# Side-chain changes in a minibinder against LepA

The target was LepA, a GTP-binding protein from Bacteroidota; the sequence used may cover just one domain. Its binding site comprised a set of β-strands, an adjoining helical stretch and a loop near the C-terminus.

Target sequence: MTTYIAQFTAKHQILQVEQNSIFIWRQESGAIDTSLLEDKIKRESALHFYELVAGEDYDINQEDILVTIEKTQAFSG

Starting minibinder, 87 residues: RNWLALRPKVKIIPLPDGKSTKFIFDLYDENDKRVLKIEIIADRDGDKLFMEVNVYFLDDEEPDYEQIKEVATRLAIQIYNYLEANQ

In silico complex, binder last:
Amino acid sequence: MTTYIAQFTAKHQILQVEQNSIFIWRQESGAIDTSLLEDKIKRESALHFYELVAGEDYDINQEDILVTIEKTQAFSG
Amino acid sequence: RNWLALRPKVKIIPLPDGKSTKFIFDLYDENDKRVLKIEIIADRDGDKLFMEVNVYFLDDEEPDYEQIKEVATRLAIQIYNYLEANQ
């Protein structure tokens, strides 16, 4: 198991809100499945945007979230 | 300006939900002027860590966004190590 860090920007394309965020996870050493990583990030970002607009009558749909992964790297502590 | 050489001072605030922690970094230049504030809310979900990063520029110099992203990455790694040591 290896620890990885990703910097990304998540943008809700309808609400036009944008968040710079960092995701840290553990997986087997090797190639990063970018598509799978984007799907995980979209799910986490949807929860974040939902909390941000709490009290508004908006449903957050993961399909409206554009994730741009800017950098990924492995690290050890 | 070398944004990577700014000196951080941290305040650590565990949040009431029992899983999130707010880290407030005030970053100082060589003259002890606070020039940057970075707030990071770290949310642990099992073996994953999600961080919201908010950056506040406190002086008039145009930011070097690539250096500031690297600062945020370095702080995020320090947060991960802190949380692993204190779980």
């Amino acid at each position: 198991m290896t620890t990885y860090i990703a910097q990304f920007t998540a943008k809700h394309q309808i609400l036009q809100v944008e968040q710079n965020s960092i995701f840290i996870w553990r997986q087997e050493s090797g190639a990063i499945d970018t598509s799978l990583l984007e799907d995980k990030i979209k799910r986490e970002s949807a929860l974040h945007f939902y909390e941000l607009v709490a009290g508004e009558d908006y449903d957050i749909n993961q399909e409206d979230i554009l994730v741009t992964i800017e950098k990924t790297q492995a690290f050890s502590g | 300006r070398n944004w990577l050489a700014l000196r951080p001072k941290v305040k650590i605030i565990p949040l009431p939900d029992g899983k999130s922690t707010k880290f407030i970094f005030d970053l100082y230049d060589e003259n002890d002027k606070r020039v940057l504030k970075i707030e990071i809310i770290a949310d642990r979900d099992g073996d994953k860590l999600f961080m919201e990063v908010n950056v506040y520029f406190l002086d008039d110099e145009e930011p070097d966004y690539e250096q500031i992203k690297e600062v945020a990455t370095r702080l995020a790694i320090q947060i991960y190590n802190y949380l692993e040591a204190n779980q």

Every structure and binding outcome here came from computation, and none was checked by experiment.

In the starting model, binder strand 4 paired with a target strand through backbone hydrogen bonds from L49, M51 and V53 to target I24, I22 and N20, respectively. Binder helix 1 added nonpolar contacts with target I22, I24 and F75, along with several polar ones. Each variant was made from the current lead, initially the starting design, and compared with it. All changes refer to binder residues.

## 1. F50→H

F50→H lowered predicted affinity and was not kept. On strand 4, the phenylalanine had rested against target F8, S21, F23 and E44. With histidine, the binder could not be placed reliably. A smaller, more polar ring probably suited this partly aromatic patch less well.

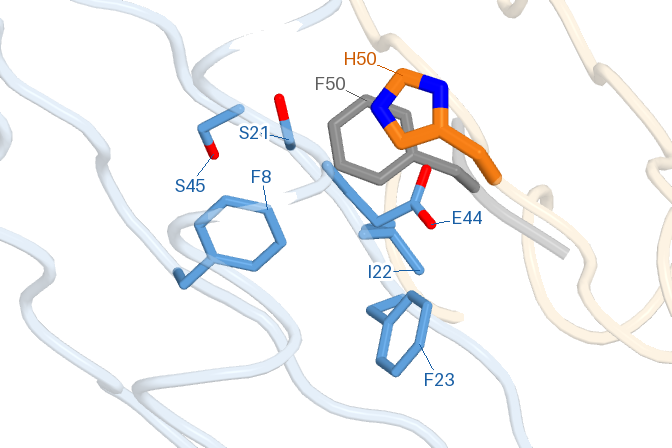
F50→H overlaid on the earlier pose, with the old side chain gray, the new one orange and target residues, including F8, F23 and E44, blue. Here and below, any dashes link polar atoms that lie close in one sampled model; the text goes by what most predictions agree on, which may be fewer bonds.

## 2. L49→V

L49→V was computed to be unfavorable, so leucine stayed. L49 had met target I24 with both its backbone and its side chain, whereas the valine variant had no dependable docking position. Valine is shorter and branches at the β-carbon, next to the backbone, a shape that may have fitted poorly here.

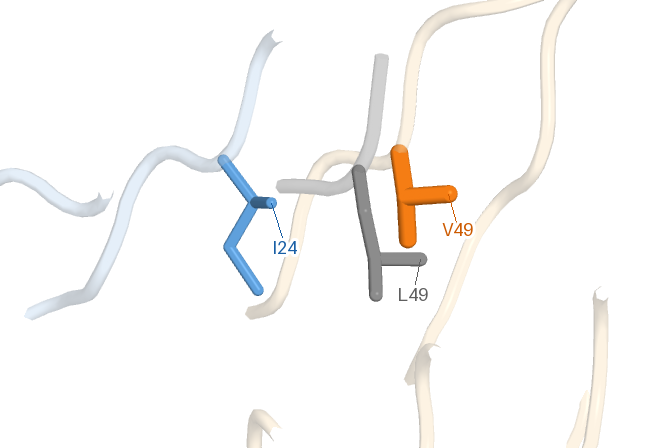
L49→V beside target I24.

## 3. V53→I

With V53→I, the design was less likely to bind, by the model, and the change was dropped. V53 had paired with the backbone of target N20 and leaned on target I22. The variant's placement was uncertain, perhaps because this end of the paired strands lacked room for another carbon.

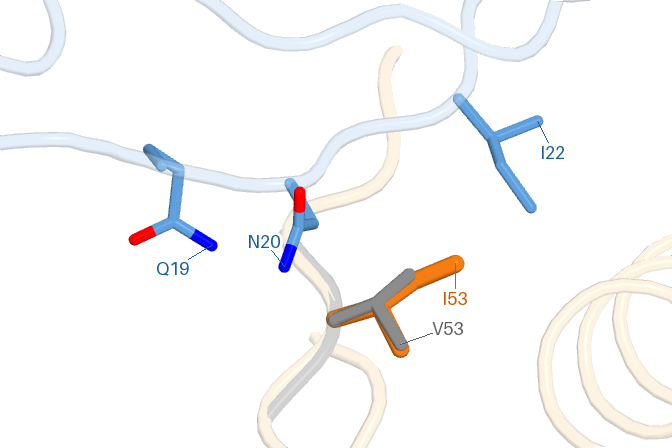
V53→I on the earlier pose, with target Q19, N20 and I22.

## 4. F50→I

Predicted affinity decreased with F50→I, and the starting design remained the current lead. No trustworthy complex emerged. Isoleucine is nonpolar but has no ring to set against target F8 and F23, which suggested that hydrophobicity alone was not enough.

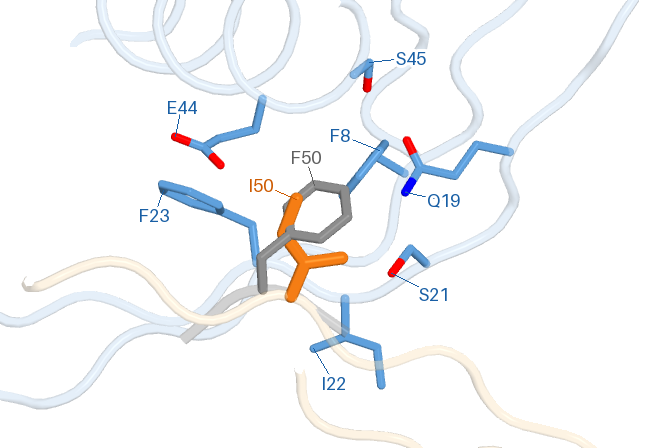
F50→I among target F8, S21, F23 and E44.

## 5. E52→P

E52→P greatly increased predicted affinity, and this variant became the current lead. The strand 4 glutamate had touched and hydrogen-bonded to target H48. Proline gave up that bond but lay against both target Q19 and H48, while binder M51 gained contact with target I24. Proline often disrupts strands, but here its ring may have fixed a useful backbone shape while sparing the cost of partly burying a charge.

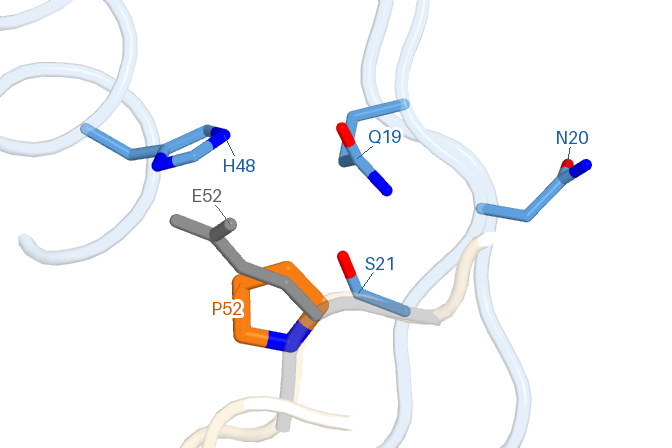
E52→P with target Q19, N20, S21 and H48.

## 6. P52→N

P52→N was computed to be strongly unfavorable, so proline was retained. Where proline had sat snugly against target Q19 and H48, asparagine only grazed them and S21. Binder V53 also lost its backbone hydrogen bond to target N20, consistent with a more flexible residue loosening the paired strands.

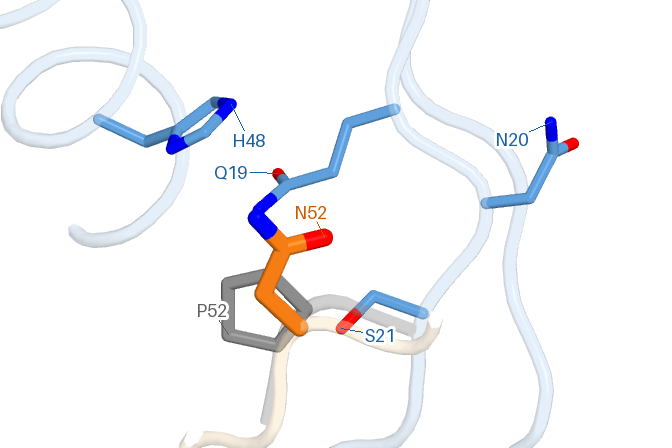
P52→N with target Q19, N20, S21 and H48.

## 7. L49→I

Predicted affinity was far lower with L49→I, which was discarded. Leucine had lain against target I24, but its isomer left the binder's position unresolved. Isoleucine shares valine's β-branch, pointing to branching as a likelier problem than size.

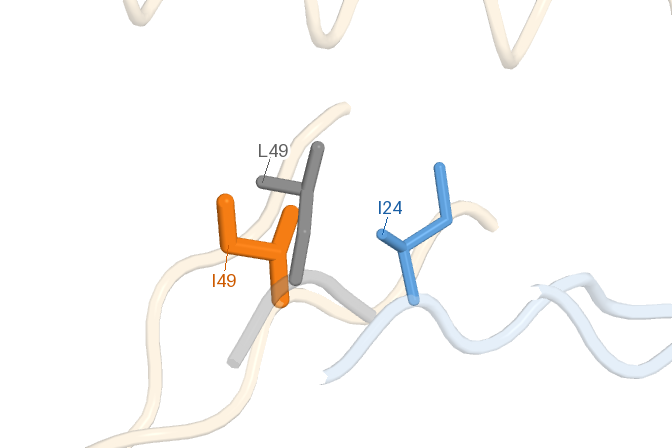
L49→I on the earlier pose, beside target I24.

## 8. Y80→I

Y80→I made the design much less likely to bind, by the model, and was not carried forward. From helix 1, tyrosine had spanned target T3, I24 and F75. The variant docked differently, with isoleucine against target R26 instead. The broad ring probably helped seat the helix in a way that a shorter side chain could not.

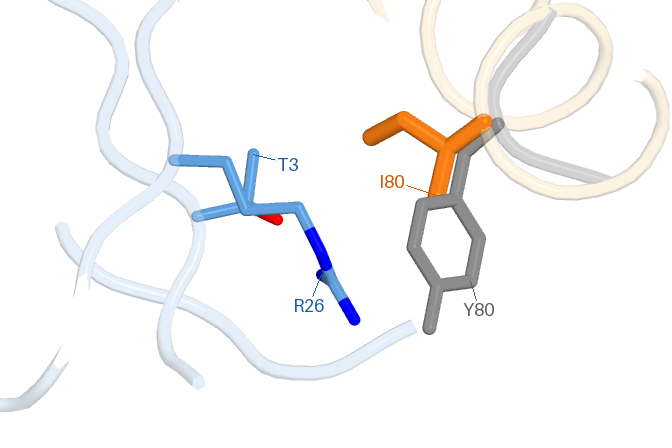
Y80→I with the old binder overlaid on the new pose, near target T3 and R26.

## 9. D47→I

D47→I sharply decreased predicted affinity and was rejected. This aspartate, in the loop before strand 4, had only brushed target I24, W25 and R26, yet the variant could not be docked with any certainty. Those faint contacts did not explain the result. A β-branched, nonpolar residue may have suited the turn poorly.

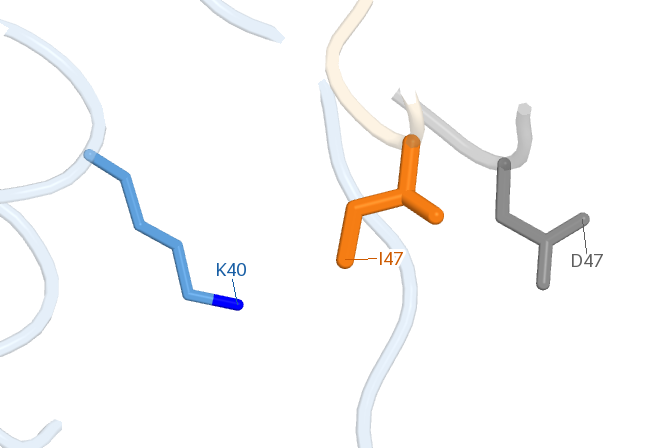
D47→I on the earlier pose, near target K40.

## 10. F50→V

F50→V was computed to be highly unfavorable, leaving the current lead in place. In that lead, F50 touched target F8, S21, F23, E44 and H48; with valine, no clear binding arrangement was found. Such a small side chain presumably could not fill the space between the target's strands and helix.

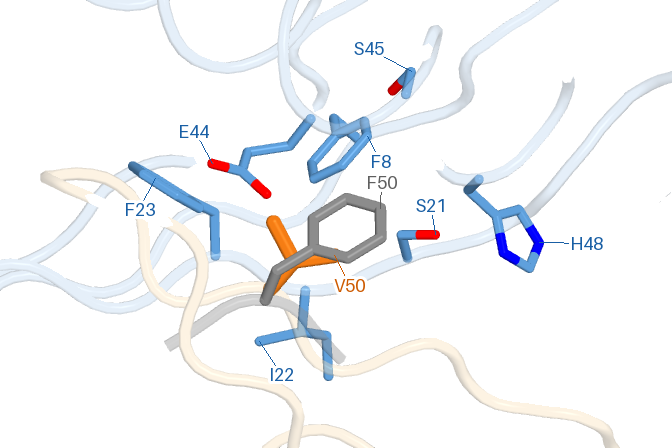
F50→V on the earlier pose, among target F8, F23, E44 and H48.

## 11. L49→Y

Predicted affinity was higher with L49→Y, which joined P52 in the current lead. Tyrosine, which like leucine has no β-branch, preserved both the backbone hydrogen bond and the side-chain contact with target I24. Elsewhere, target R26 gained a hydrogen bond from binder Y80 and a salt bridge with binder E84. Helix 1 may have settled a little differently, though the contacts at position 49 itself did not explain the gain.

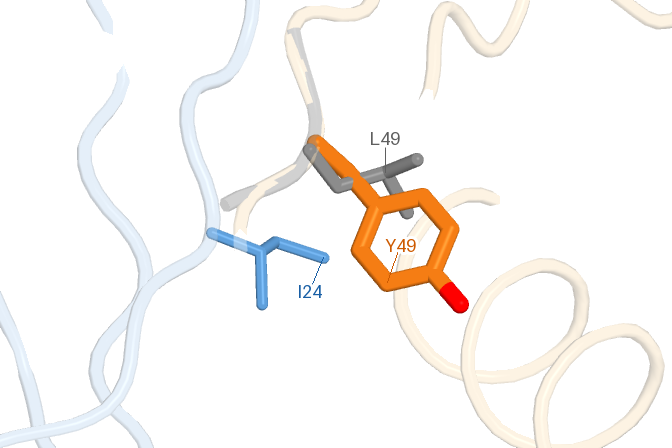
L49→Y beside target I24.

## 12. M51→F

By the model, M51→F left the design far less likely to bind, so methionine stayed. In the middle of strand 4, M51 had paired with the backbone of target I22 and nestled against target I22 and I24. The variant had no reliable placement. A rigid ring may have been too bulky for a space that flexible methionine could follow.

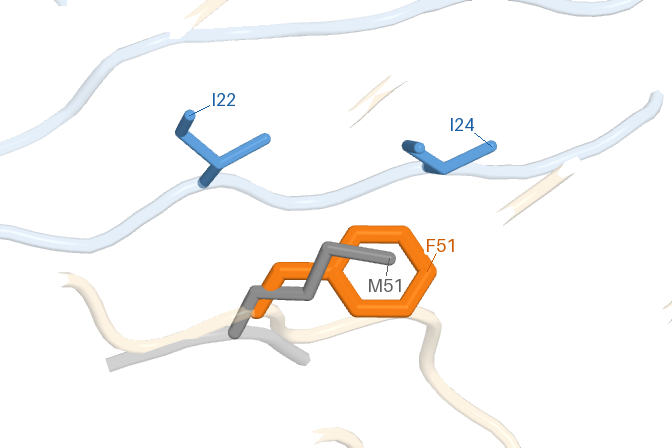
M51→F on the earlier pose, with target I22 and I24.

## 13. Y80→V

Y80→V gave much lower predicted affinity and was set aside. Tyrosine had covered target T3, I24 and F75 and hydrogen-bonded to target R26. With valine, the modelled complex was too uncertain to interpret. As with isoleucine, the loss of reach and aromatic surface was a plausible cause.

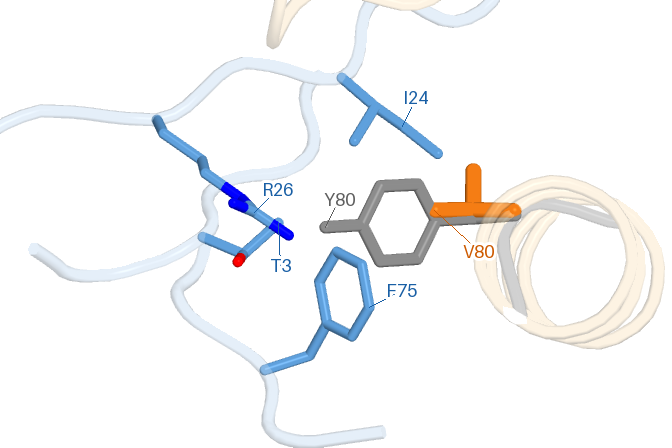
Y80→V on the earlier pose, with target T3, I24, R26 and F75.

## 14. K48→D

K48→D was computed to be strongly favorable and entered the current lead. The strand 4 lysine had touched target F23 and W25 but placed a positive charge near target K40. Aspartate kept the F23 contact and formed a salt bridge with K40. Binder D45 also gained a salt bridge with target R43, and binder F50 reached target S45. Replacing repulsion with attraction probably outweighed the lost W25 contact and the loss of binder Y49's side-chain contact with target I24.

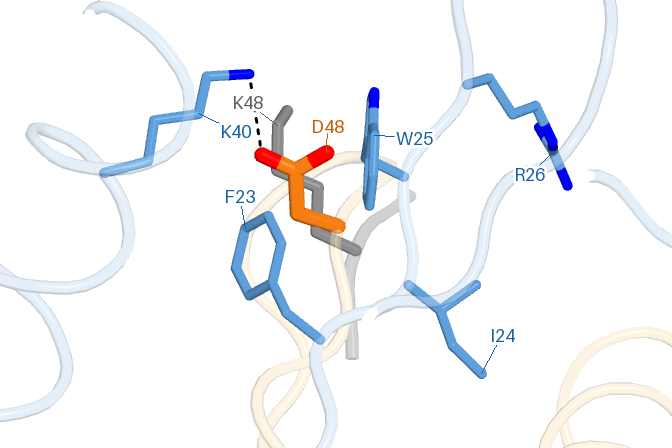
K48→D with target F23, W25 and K40.

## 15. Y49→F

Y49→F left predicted affinity about the same, so tyrosine was kept. Both residues made the backbone hydrogen bond to target I24, suggesting that the hydroxyl was dispensable. Binder T73 gained contact with target I5, while binder Y80 and E84 lost their polar links to target R26.

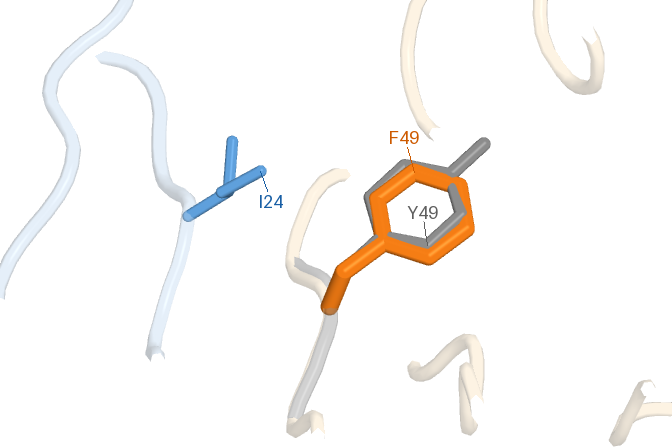
Y49→F beside target I24.

## 16. D47→E

With D47→E, predicted affinity was essentially unchanged, and the current lead stood. Aspartate had skimmed target I24 and W25, and glutamate made similarly faint contact with target I24 and R26. The loop seemed to accept either acidic residue. The links from binder Y80 and E84 to target R26 again disappeared without evident cost, implying that they contributed little.

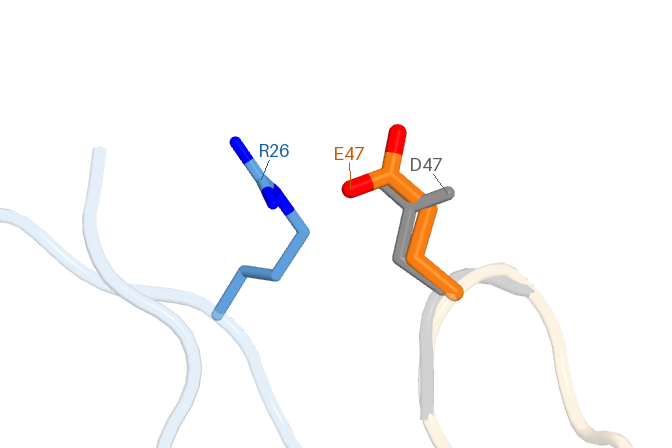
D47→E near target R26.

## The final design and what the target favors

The best design was variant 14, carrying K48→D + L49→Y + E52→P. Its complex was modelled with confidence, and its predicted affinity was far higher than that of the start.

Final sequence: RNWLALRPKVKIIPLPDGKSTKFIFDLYDENDKRVLKIEIIADRDGDDYFMPVNVYFLDDEEPDYEQIKEVATRLAIQIYNYLEANQ

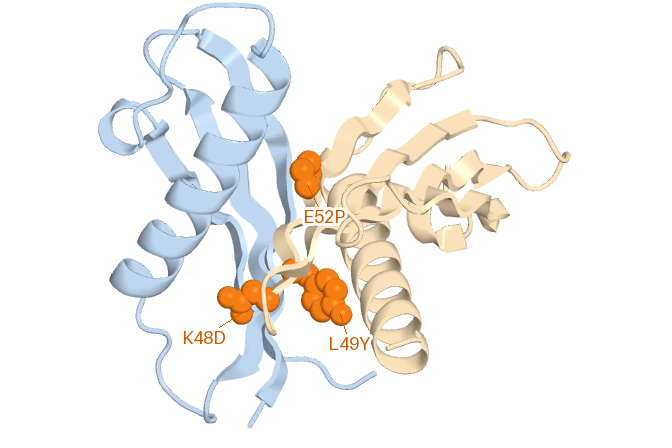
The whole final complex, with the target pale blue, the binder pale orange and the side chains that differ from the start as orange spheres.

The predictions favored a binder strand whose positions 49, 51 and 53 paired with the backbone of target I24, I22 and N20. Along that strand, they preferred an acid at 48 facing target K40, tyrosine or phenylalanine at 49, and phenylalanine at 50 against target F8 and F23. Flexible methionine at 51, proline at 52 against target Q19 and H48, and compact valine at 53 completed the set.

On binder helix 1, they favored tyrosine at 80, spanning target T3, I24 and F75. Binder K69 and E70 formed salt bridges with target E70 and K71, and binder T73, A76 and I77 met target Q7, I22 and F75, respectively, but these positions were never varied.

By the model, the choices to avoid in the binder were β-branched residues at 47, 49, 50 and 80, a positive charge at 48, histidine at 50, glutamate or asparagine at 52, and added bulk at 51 or 53.